Engineer: A binder here must cover exposed hydrophobic side chains while accommodating the charges and backbone polar groups beside them. The target is a bacterial DUF2829 domain-containing protein: MVDGGEQLRGFAANEALKQGVAPFGDAIQALKAGLRVARAGWNGKGMWLSLVTTWSGNVGPAPEQYALLPFICMRTVQADFVPWLASQTDMLADDWMVVPAA

The starting binder is an antibody Fv, numbered sequentially along each chain: VH: DVKLVESGGGLVKLGGSLKLSCAASGFTFSDNWMSWVRQTPEKRLELVAVINDGGFNIYYPDTVKGRFTISRDNAQNTLYLQMSSLKSEDTALYYCARRSYDYLLSLDYWGQGTTLTVSS VL: DVVMTQTPLSLPVSLGDQASISCRSSQSLVIFGFLTFLHWYLQKPGQSPKLLIYKVSNRASGVPDRFSGSGSGTDFTLKISRVEAEDLGVYFCSQSIQLQITFGGGTKLEIK

Here is the predicted structure of the unmutated complex.
């Protein structure tokens, strides 16, 4: 019996969570495919990464809209979204996994 | 039941503009990735645009980049495709389709399509 | 771009026959060693495409078990164990390993 509602429904990454963790290179590929990723050591805190490929905004003094290059966004434990500052520890980790849909 | 209904197709002259709409119902629209896929007269399927649930992952193939804009209104459960600088190669049947995160971003539901014909 | 190549382009069959459709991708569709971004769609005459098989071998809801998918890496196969009239139409393979989904050229399953 599913005991948490929708978090386990039909998610292909449920199998990924059970089947493995991977080095950072695989996490980057998953981000580029549109999937969310996390370290296994982020252990149910609701933290995950997602790739942002589109943003429009006026950053700086000029009125022109800059093209935003892709960046990786992190959902924090406070449910805020910030640009992710990758540490060497994270990049060298082997416990990356795909995060299921909400 | 998941339902996707496209509208706004028609006959447009070369260089013209047209906006397609897709009304979604039967699922939580704001939680789902959406895409436009077209079927050419030769029956080939081609992605036109994709947008994720939050609107921060968008992709266009080079054939339409700069001419087409995908957008969504999560409050109205509606997906849009703004097309401009239309070419004869854009003549096709345009489908609205949902991308399922659970099924590795496959297209699990498609609308009936709306036809765009670009005349010279 | 990931190029998807299907063979054959046309597959005439008799009802009750087994049918086999091949799909090859220009690059591996695997991430994490096991997540394979290969899917199959069926477009019946006069209808829009419908998801048939996702992630190589998983049947979509309502798809009979006479449909099976297999393959790995770059080479994939869709099989229909006993073709029925409702199975006729055009089959497309597709990859979603990139945001730019691409499709094979299609295989028309038809009565010979």
């Amino acid at each position: 019996m599913v005991d948490g509602g929708e978090q386990l429904r039909g998610f292909a990454a449920n199998e990924a969570l059970k089947q493995g963790v991977a080095p950072f290179g695989d996490a980057i590929q998953a981000l580029k495919a549109g999937l969310r990723v996390a370290r296994a050591g982020w252990n149910g805190k609701g933290m995950w990464l997602s790739l942002v490929t589109t943003w429009s905004g006026n950053v700086g003094p000029a009125p022109e809209q800059y093209a935003l290059l892709p960046f990786i966004c992190m959902r924090t434990v406070q449910a805020d979204f910030v640009p992710w500052l990758a540490s060497q520890t994270d990049m060298l980790a082997d416990d990356w996994m795909v995060v299921p849909a909400a | 039941d998941v339902k996707l209904v496209e509208s706004g197709g028609g006959l447009v002259k070369l260089g013209g503009s047209l906006k397609l709409s897709c009304a979604a119902s039967g699922f939580t629209f704001s939680d789902n990735w959406m895409s436009w896929v077209r079927q050419t007269p030769e029956k080939r399927l081609e992605l036109v645009a994709v947008i994720n649930d939050g609107g921060f992952n968008i992709y266009y193939p080079d054939t339409v980049k700069g001419r087409f804009t995908i957008s969504r209104d999560n409050a109205q459960n509606t997906l849009y495709l703004q097309m401009s600088s239309l070419k004869s190669e854009d003549t096709a049947l345009y489908y609205c389709a949902r991308r399922s995160y659970d099924y590795l971003l496959s297209l699990d539901y498609w609308g009936q399509g709306t036809t765009l014909t670009v005349s010279s | 771009d990931v190029v998807m190549t299907q063979t054959p382009l046309s597959l005439p069959v008799s009802l009750g026959d087994q049918a086999s459709i091949s799909c090859r991708s220009s690059q591996s569709l695997v991430i994490f060693g096991f997540l394979t971004f290969l899917h199959w769609y069926l477009q019946k005459p006069g209808q829009s495409p419908k998801l048939l098989i996702y992630k190589v071998s998983n049947r979509a809801s309502g798809v009979p078990d006479r449909f099976s998918g297999s393959g790995s890496g770059t080479d994939f196969t869709l099989k229909i164990s006993r073709v029925e009239a409702e199975d006729l139409g055009v089959y497309f393979c597709s990859q979603s390993i990139q945001l730019q989904i691409t499709f094979g050229g299609g295989t028309k399953l038809e009565i010979k």

Analyst: Every structure and change in binding here is predicted, not measured.

Engineer: VL Phe32, in CDR-L1, rests against target Ala22, Asp26, Ala27 and Trp96 through Val98. Does F32M make the binder stick better?

Analyst: Yes, predicted binding improves, making this the current lead. The pose shifts, and Met32 keeps those contacts except Trp96. A flexible hydrophobic chain may fit better than a ring.

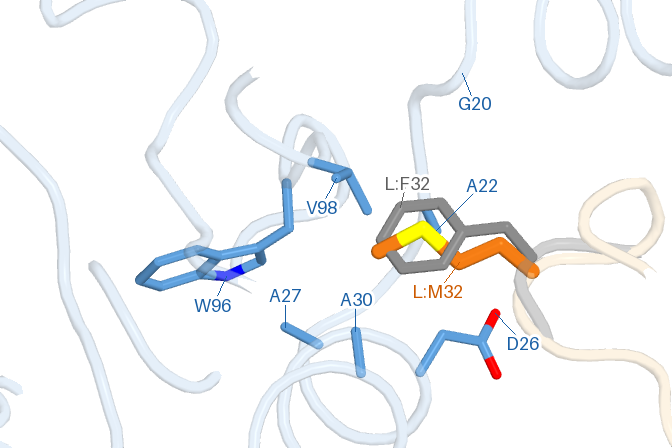
VL F32M near target Ala22, Asp26 and Val98, with the old side chain gray, the new orange and target residues blue. The close-ups each come from a single predicted structure, whose polar contacts are dashed; only those that persist from model to model count as bonds in the text.

Engineer: VH Phe56, in CDR-H2, touches target Val52, and its backbone hydrogen-bonds with Thr53 and Thr54. Does F56D strengthen binding?

Analyst: No, modelled binding weakens. Asp56 keeps the Val52 contact and backbone pairing but loses the bond to the Thr53 side chain. The ring may help position this loop.

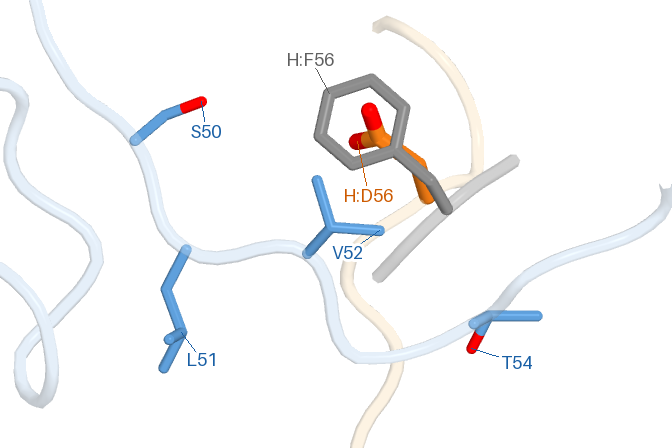
VH F56D near target Val52 and Thr54.

Engineer: VL Leu35 only grazes target Leu35 and Val98. Does L35N undermine the current lead?

Analyst: Yes, severely, and no reliable pose is predicted. Such light contacts hardly explain the drop, though an amide may suit these hydrophobic neighbours poorly.

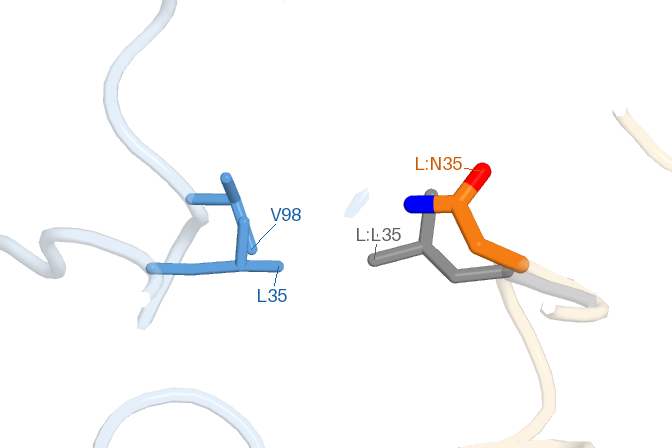
VL L35N overlaid on the earlier pose, near target Leu35 and Val98.

Engineer: Beside VH Phe56 on target Val52, VH Asn57 hydrogen-bonds to target Leu51 and Thr53. Does VH F56L+N57S improve binding?

Analyst: No, the prediction is worse. Leu56 keeps Val52 and the backbone pairing but loses the bond to the Thr53 side chain, while Ser57 bonds only to Leu51. Either mutation could be responsible.

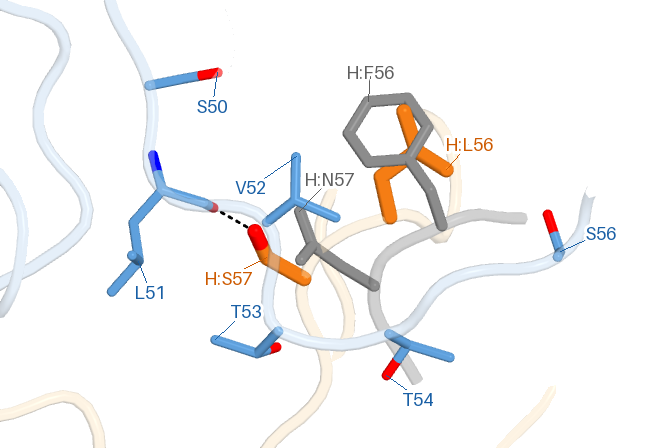
VH F56L+N57S near target Leu51 through Thr54.

Engineer: VL Phe37 lies against target Ala33 and Leu35. Does F37D strengthen binding?

Analyst: No, computed binding is far weaker, with no dependable pose. A carboxylate is probably costly to bury against this nonpolar patch.

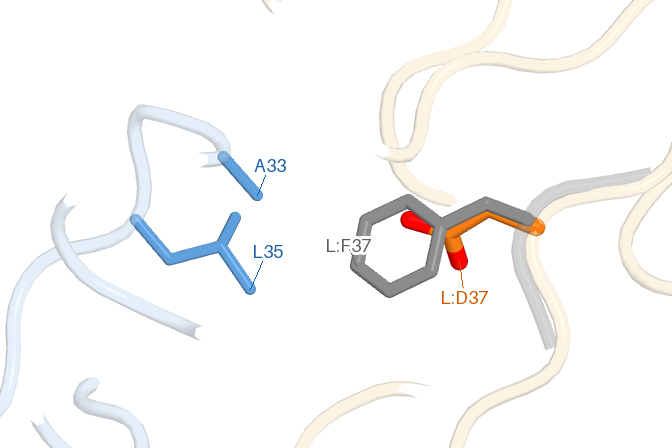
VL F37D overlaid on the earlier pose, near target Ala33 and Leu35.

Engineer: VL Met32 contacts target Ala22, Asp26, Ala27, Met97 and Val98. Does M32P undermine that fit?

Analyst: Yes, the prediction is much worse and the pose uncertain. Proline has less reach and may also distort the loop.

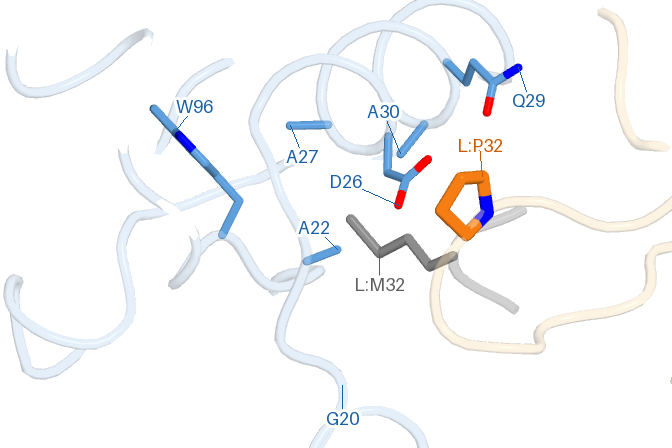
VL M32P overlaid on the earlier pose, near target Ala22, Asp26 and Ala27.

Engineer: VH N57L removes the amide that bonds to target Leu51 and Thr53. Does the binder stick better?

Analyst: No, predicted binding stays roughly where it was, so Asn57 remains. Leu57 leans on Leu51, perhaps offsetting the lost hydrogen bonds.

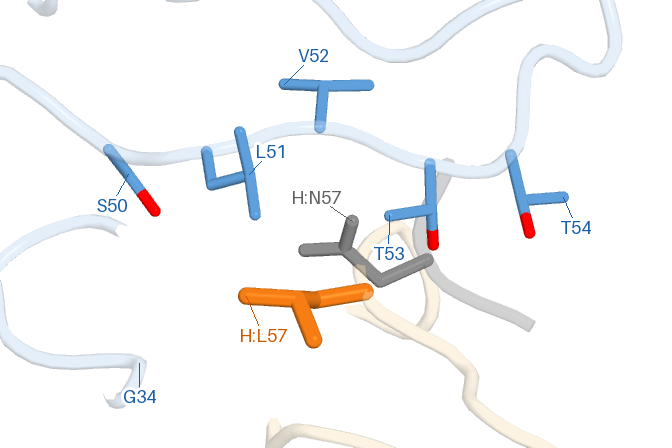
VH N57L near target Leu51 and Thr53.

Engineer: VL Met32 spans target Ala27 on a helix and Val98 on a strand. Does M32S strengthen binding?

Analyst: No, modelled binding is far weaker, without a trustworthy pose. Serine is probably too small and polar for a space that accepts methionine or phenylalanine.

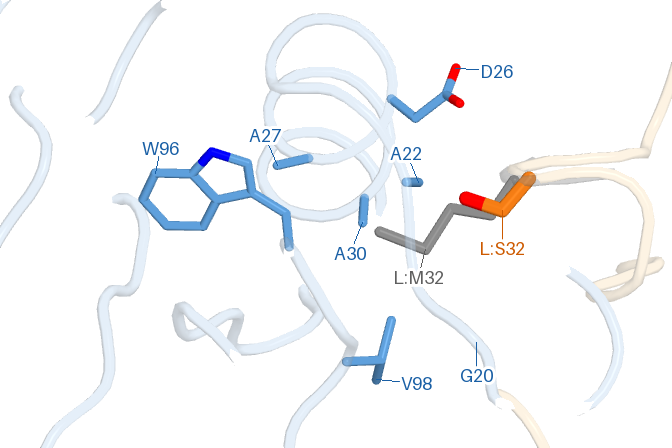
VL M32S overlaid on the earlier pose, near target Ala27 and Val98.

Engineer: VH Tyr101, in CDR-H3, touches target Leu35, Arg36, Pro100 and Ala101, and hydrogen-bonds to the backbone of Arg36 and Val99. Does Y101F undermine the current lead?

Analyst: Yes, the predicted loss is large. Phe101 loses those bonds and touches only Ala101, suggesting that the hydroxyl anchors the whole ring.

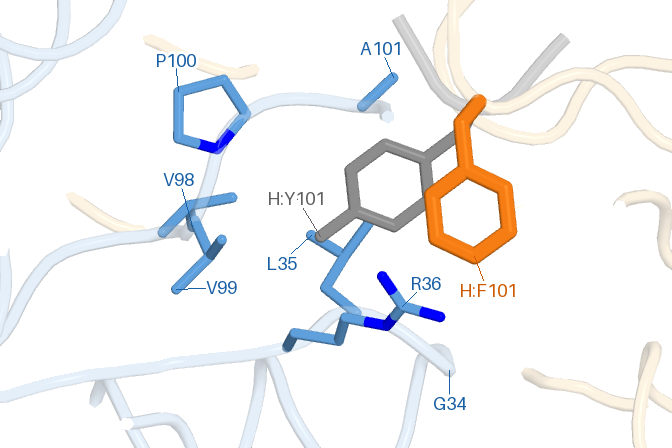
VH Y101F near target Arg36, Val99 and Ala101.

Engineer: In the current lead, VL Phe34 sits on target Gly20. Does F34D improve binding?

Analyst: No, computed binding is much worse, and no convincing pose emerges. A ring can lie flat over glycine, whereas aspartate probably prefers water.

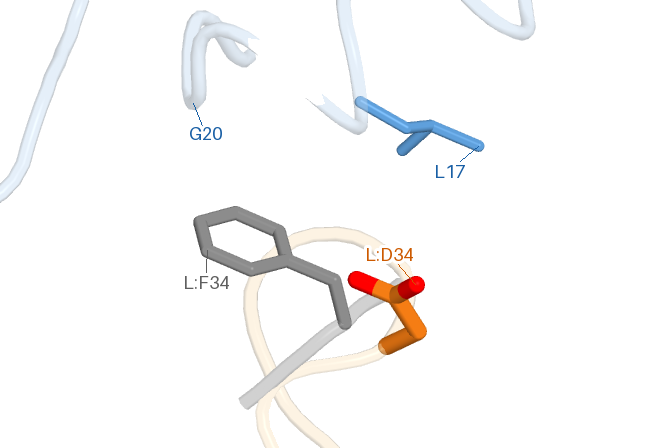
VL F34D overlaid on the earlier pose, near target Leu17 and Gly20.

Engineer: Back at VH Asn57, bonded to target Leu51 and Thr53, does N57V strengthen binding?

Analyst: No, the prediction is about the same, and the current lead stands. Val57 merely brushes target Ser50, Leu51, Thr53 and Thr54, so the amide's bonds seem to bring little net benefit.

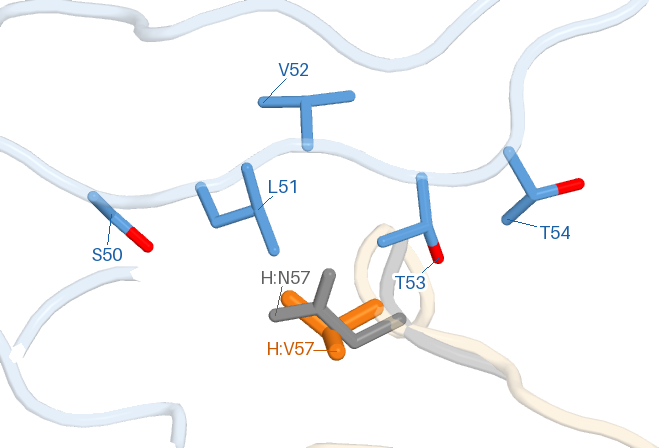
VH N57V near target Ser50 through Thr54.

Engineer: VH Ile58 touches target Thr54, and its backbone bonds to Thr53 and Thr54. Does I58R undermine that arrangement?

Analyst: Yes, predicted binding worsens. Arg58 adds hydrogen bonds with target Thr54 and Ser56, but the pose shifts: VH Phe56 loses its Thr53 bonds and VH Trp33 leaves target Gly34. Those losses may outweigh the gains.

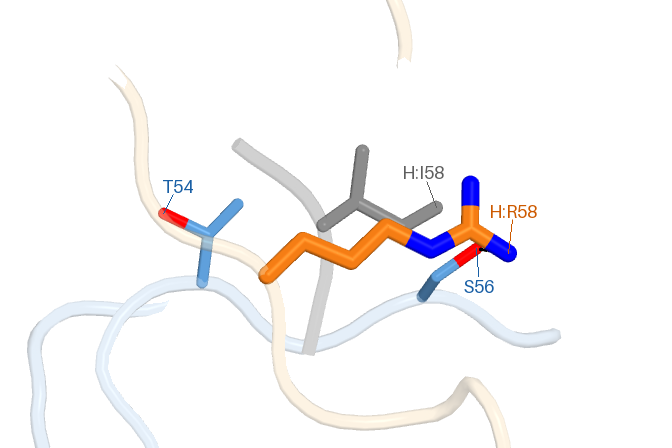
VH I58R near target Thr54 and Ser56.

Engineer: VH Tyr103 has no persistent target contact, and VH Leu105 touches target Gly34. Does Y103L+L105F make the binder stick better?

Analyst: Yes, modelled binding improves, and this design becomes the current lead. Leu103 makes no lasting contact, while Phe105 covers target Gly34 and Leu35. The pose shifts, bringing VL Phe34 onto target Glu15 and Lys18, and VL Leu35 onto target Phe11. Broader packing may explain the gain, but neither mutation is tested alone.

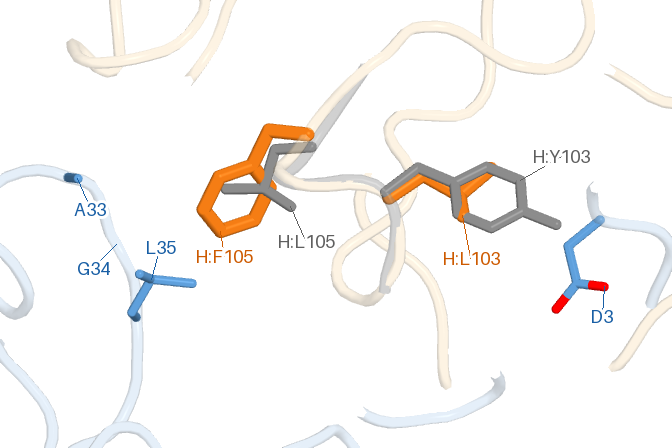
VH Y103L+L105F near target Gly34 and Leu35, with the old binder overlaid on the new pose.

Engineer: VH Ser100 has no regular partner on the target. Does S100D strengthen binding?

Analyst: No, computed binding stays about the same, so serine is kept. Asp100 finds no steady partner either, which probably explains the indifference.

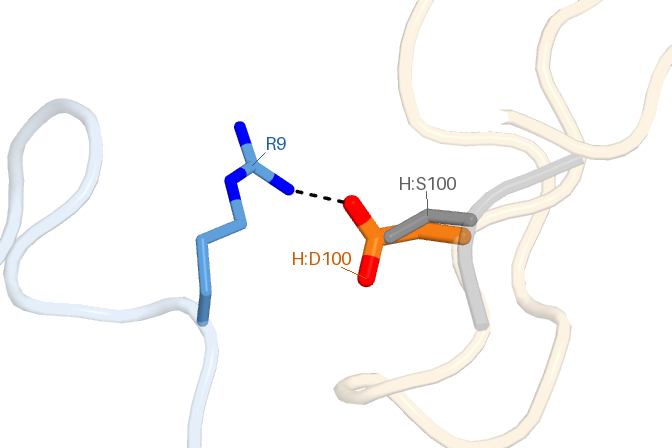
VH S100D near target Arg9.

Engineer: VH Trp33, in CDR-H1, rests on target Gly34. Does W33Q undermine the current lead?

Analyst: Yes, predicted binding falls. Gln33 does not hold that contact, and the salt bridge from VH Asp53 to target Arg36 disappears. The indole may support both.

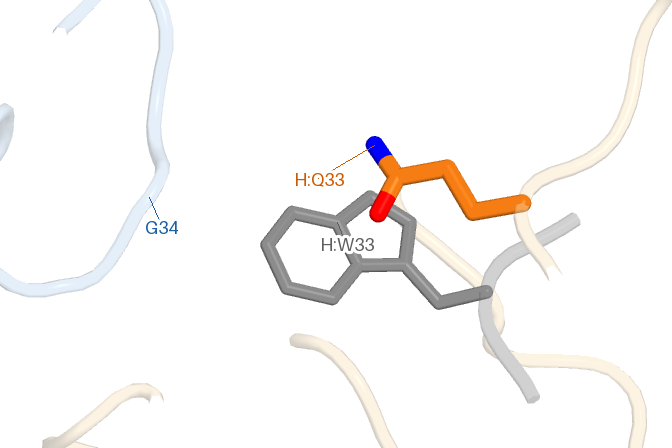
VH W33Q near target Gly34.

Engineer: VH Phe56 still touches target Val52 and bonds with Thr53 and Thr54. Does F56E improve binding?

Analyst: No, modelled binding is worse. Like aspartate, Glu56 keeps Val52 and the backbone pairing but loses the bond to the Thr53 side chain. The salt bridge from VL Lys55 to target Glu15 also goes, suggesting that the ring helps seat the wider interface.

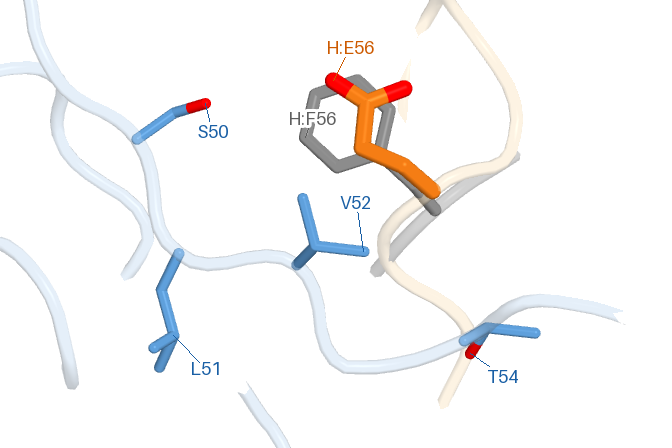
VH F56E near target Val52 and Thr54.

Engineer: Which design is best overall?

Analyst: The one carrying VL F32M and VH Y103L+L105F. It is predicted to bind far better than the start, with moderate confidence in its interface: VH: DVKLVESGGGLVKLGGSLKLSCAASGFTFSDNWMSWVRQTPEKRLELVAVINDGGFNIYYPDTVKGRFTISRDNAQNTLYLQMSSLKSEDTALYYCARRSYDLLFSLDYWGQGTTLTVSS VL: DVVMTQTPLSLPVSLGDQASISCRSSQSLVIMGFLTFLHWYLQKPGQSPKLLIYKVSNRASGVPDRFSGSGSGTDFTLKISRVEAEDLGVYFCSQSIQLQITFGGGTKLEIK

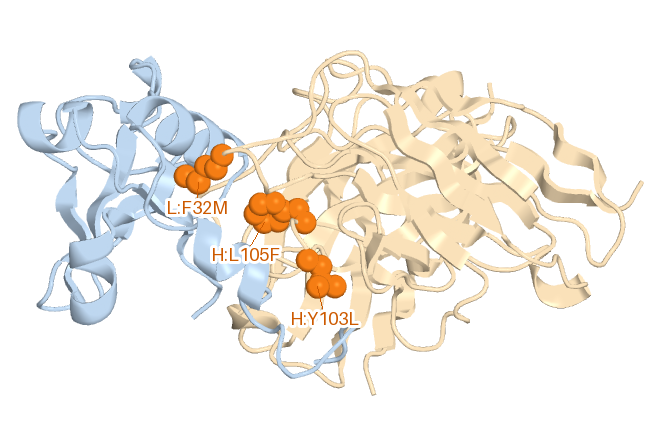
The final complex, with the target pale blue, the binder pale orange and mutated side chains as orange spheres.

Engineer: What does this target want from a binder?

Analyst: The predictions favor hydrophobic cover from CDR-L1: flexible VL Met32 between the target's helix and strand, with VL Phe34, Leu35 and Phe37 alongside. The small polar or acidic replacements tried there fare very poorly, as does proline at VL 32.

In VH, they favor Tyr101 with its hydroxyl reaching the target backbone, Trp33 over target Gly34, and Phe56 and Ile58 along target Val52 through Thr54. VH Phe105 over target Gly34 and Leu35 is favored in combination with VH Leu103. VH 57 tolerates leucine or valine, and VH 100 aspartate. The predictions argue against acids at VH 56, and against arginine at VH 58 despite its added hydrogen bonds.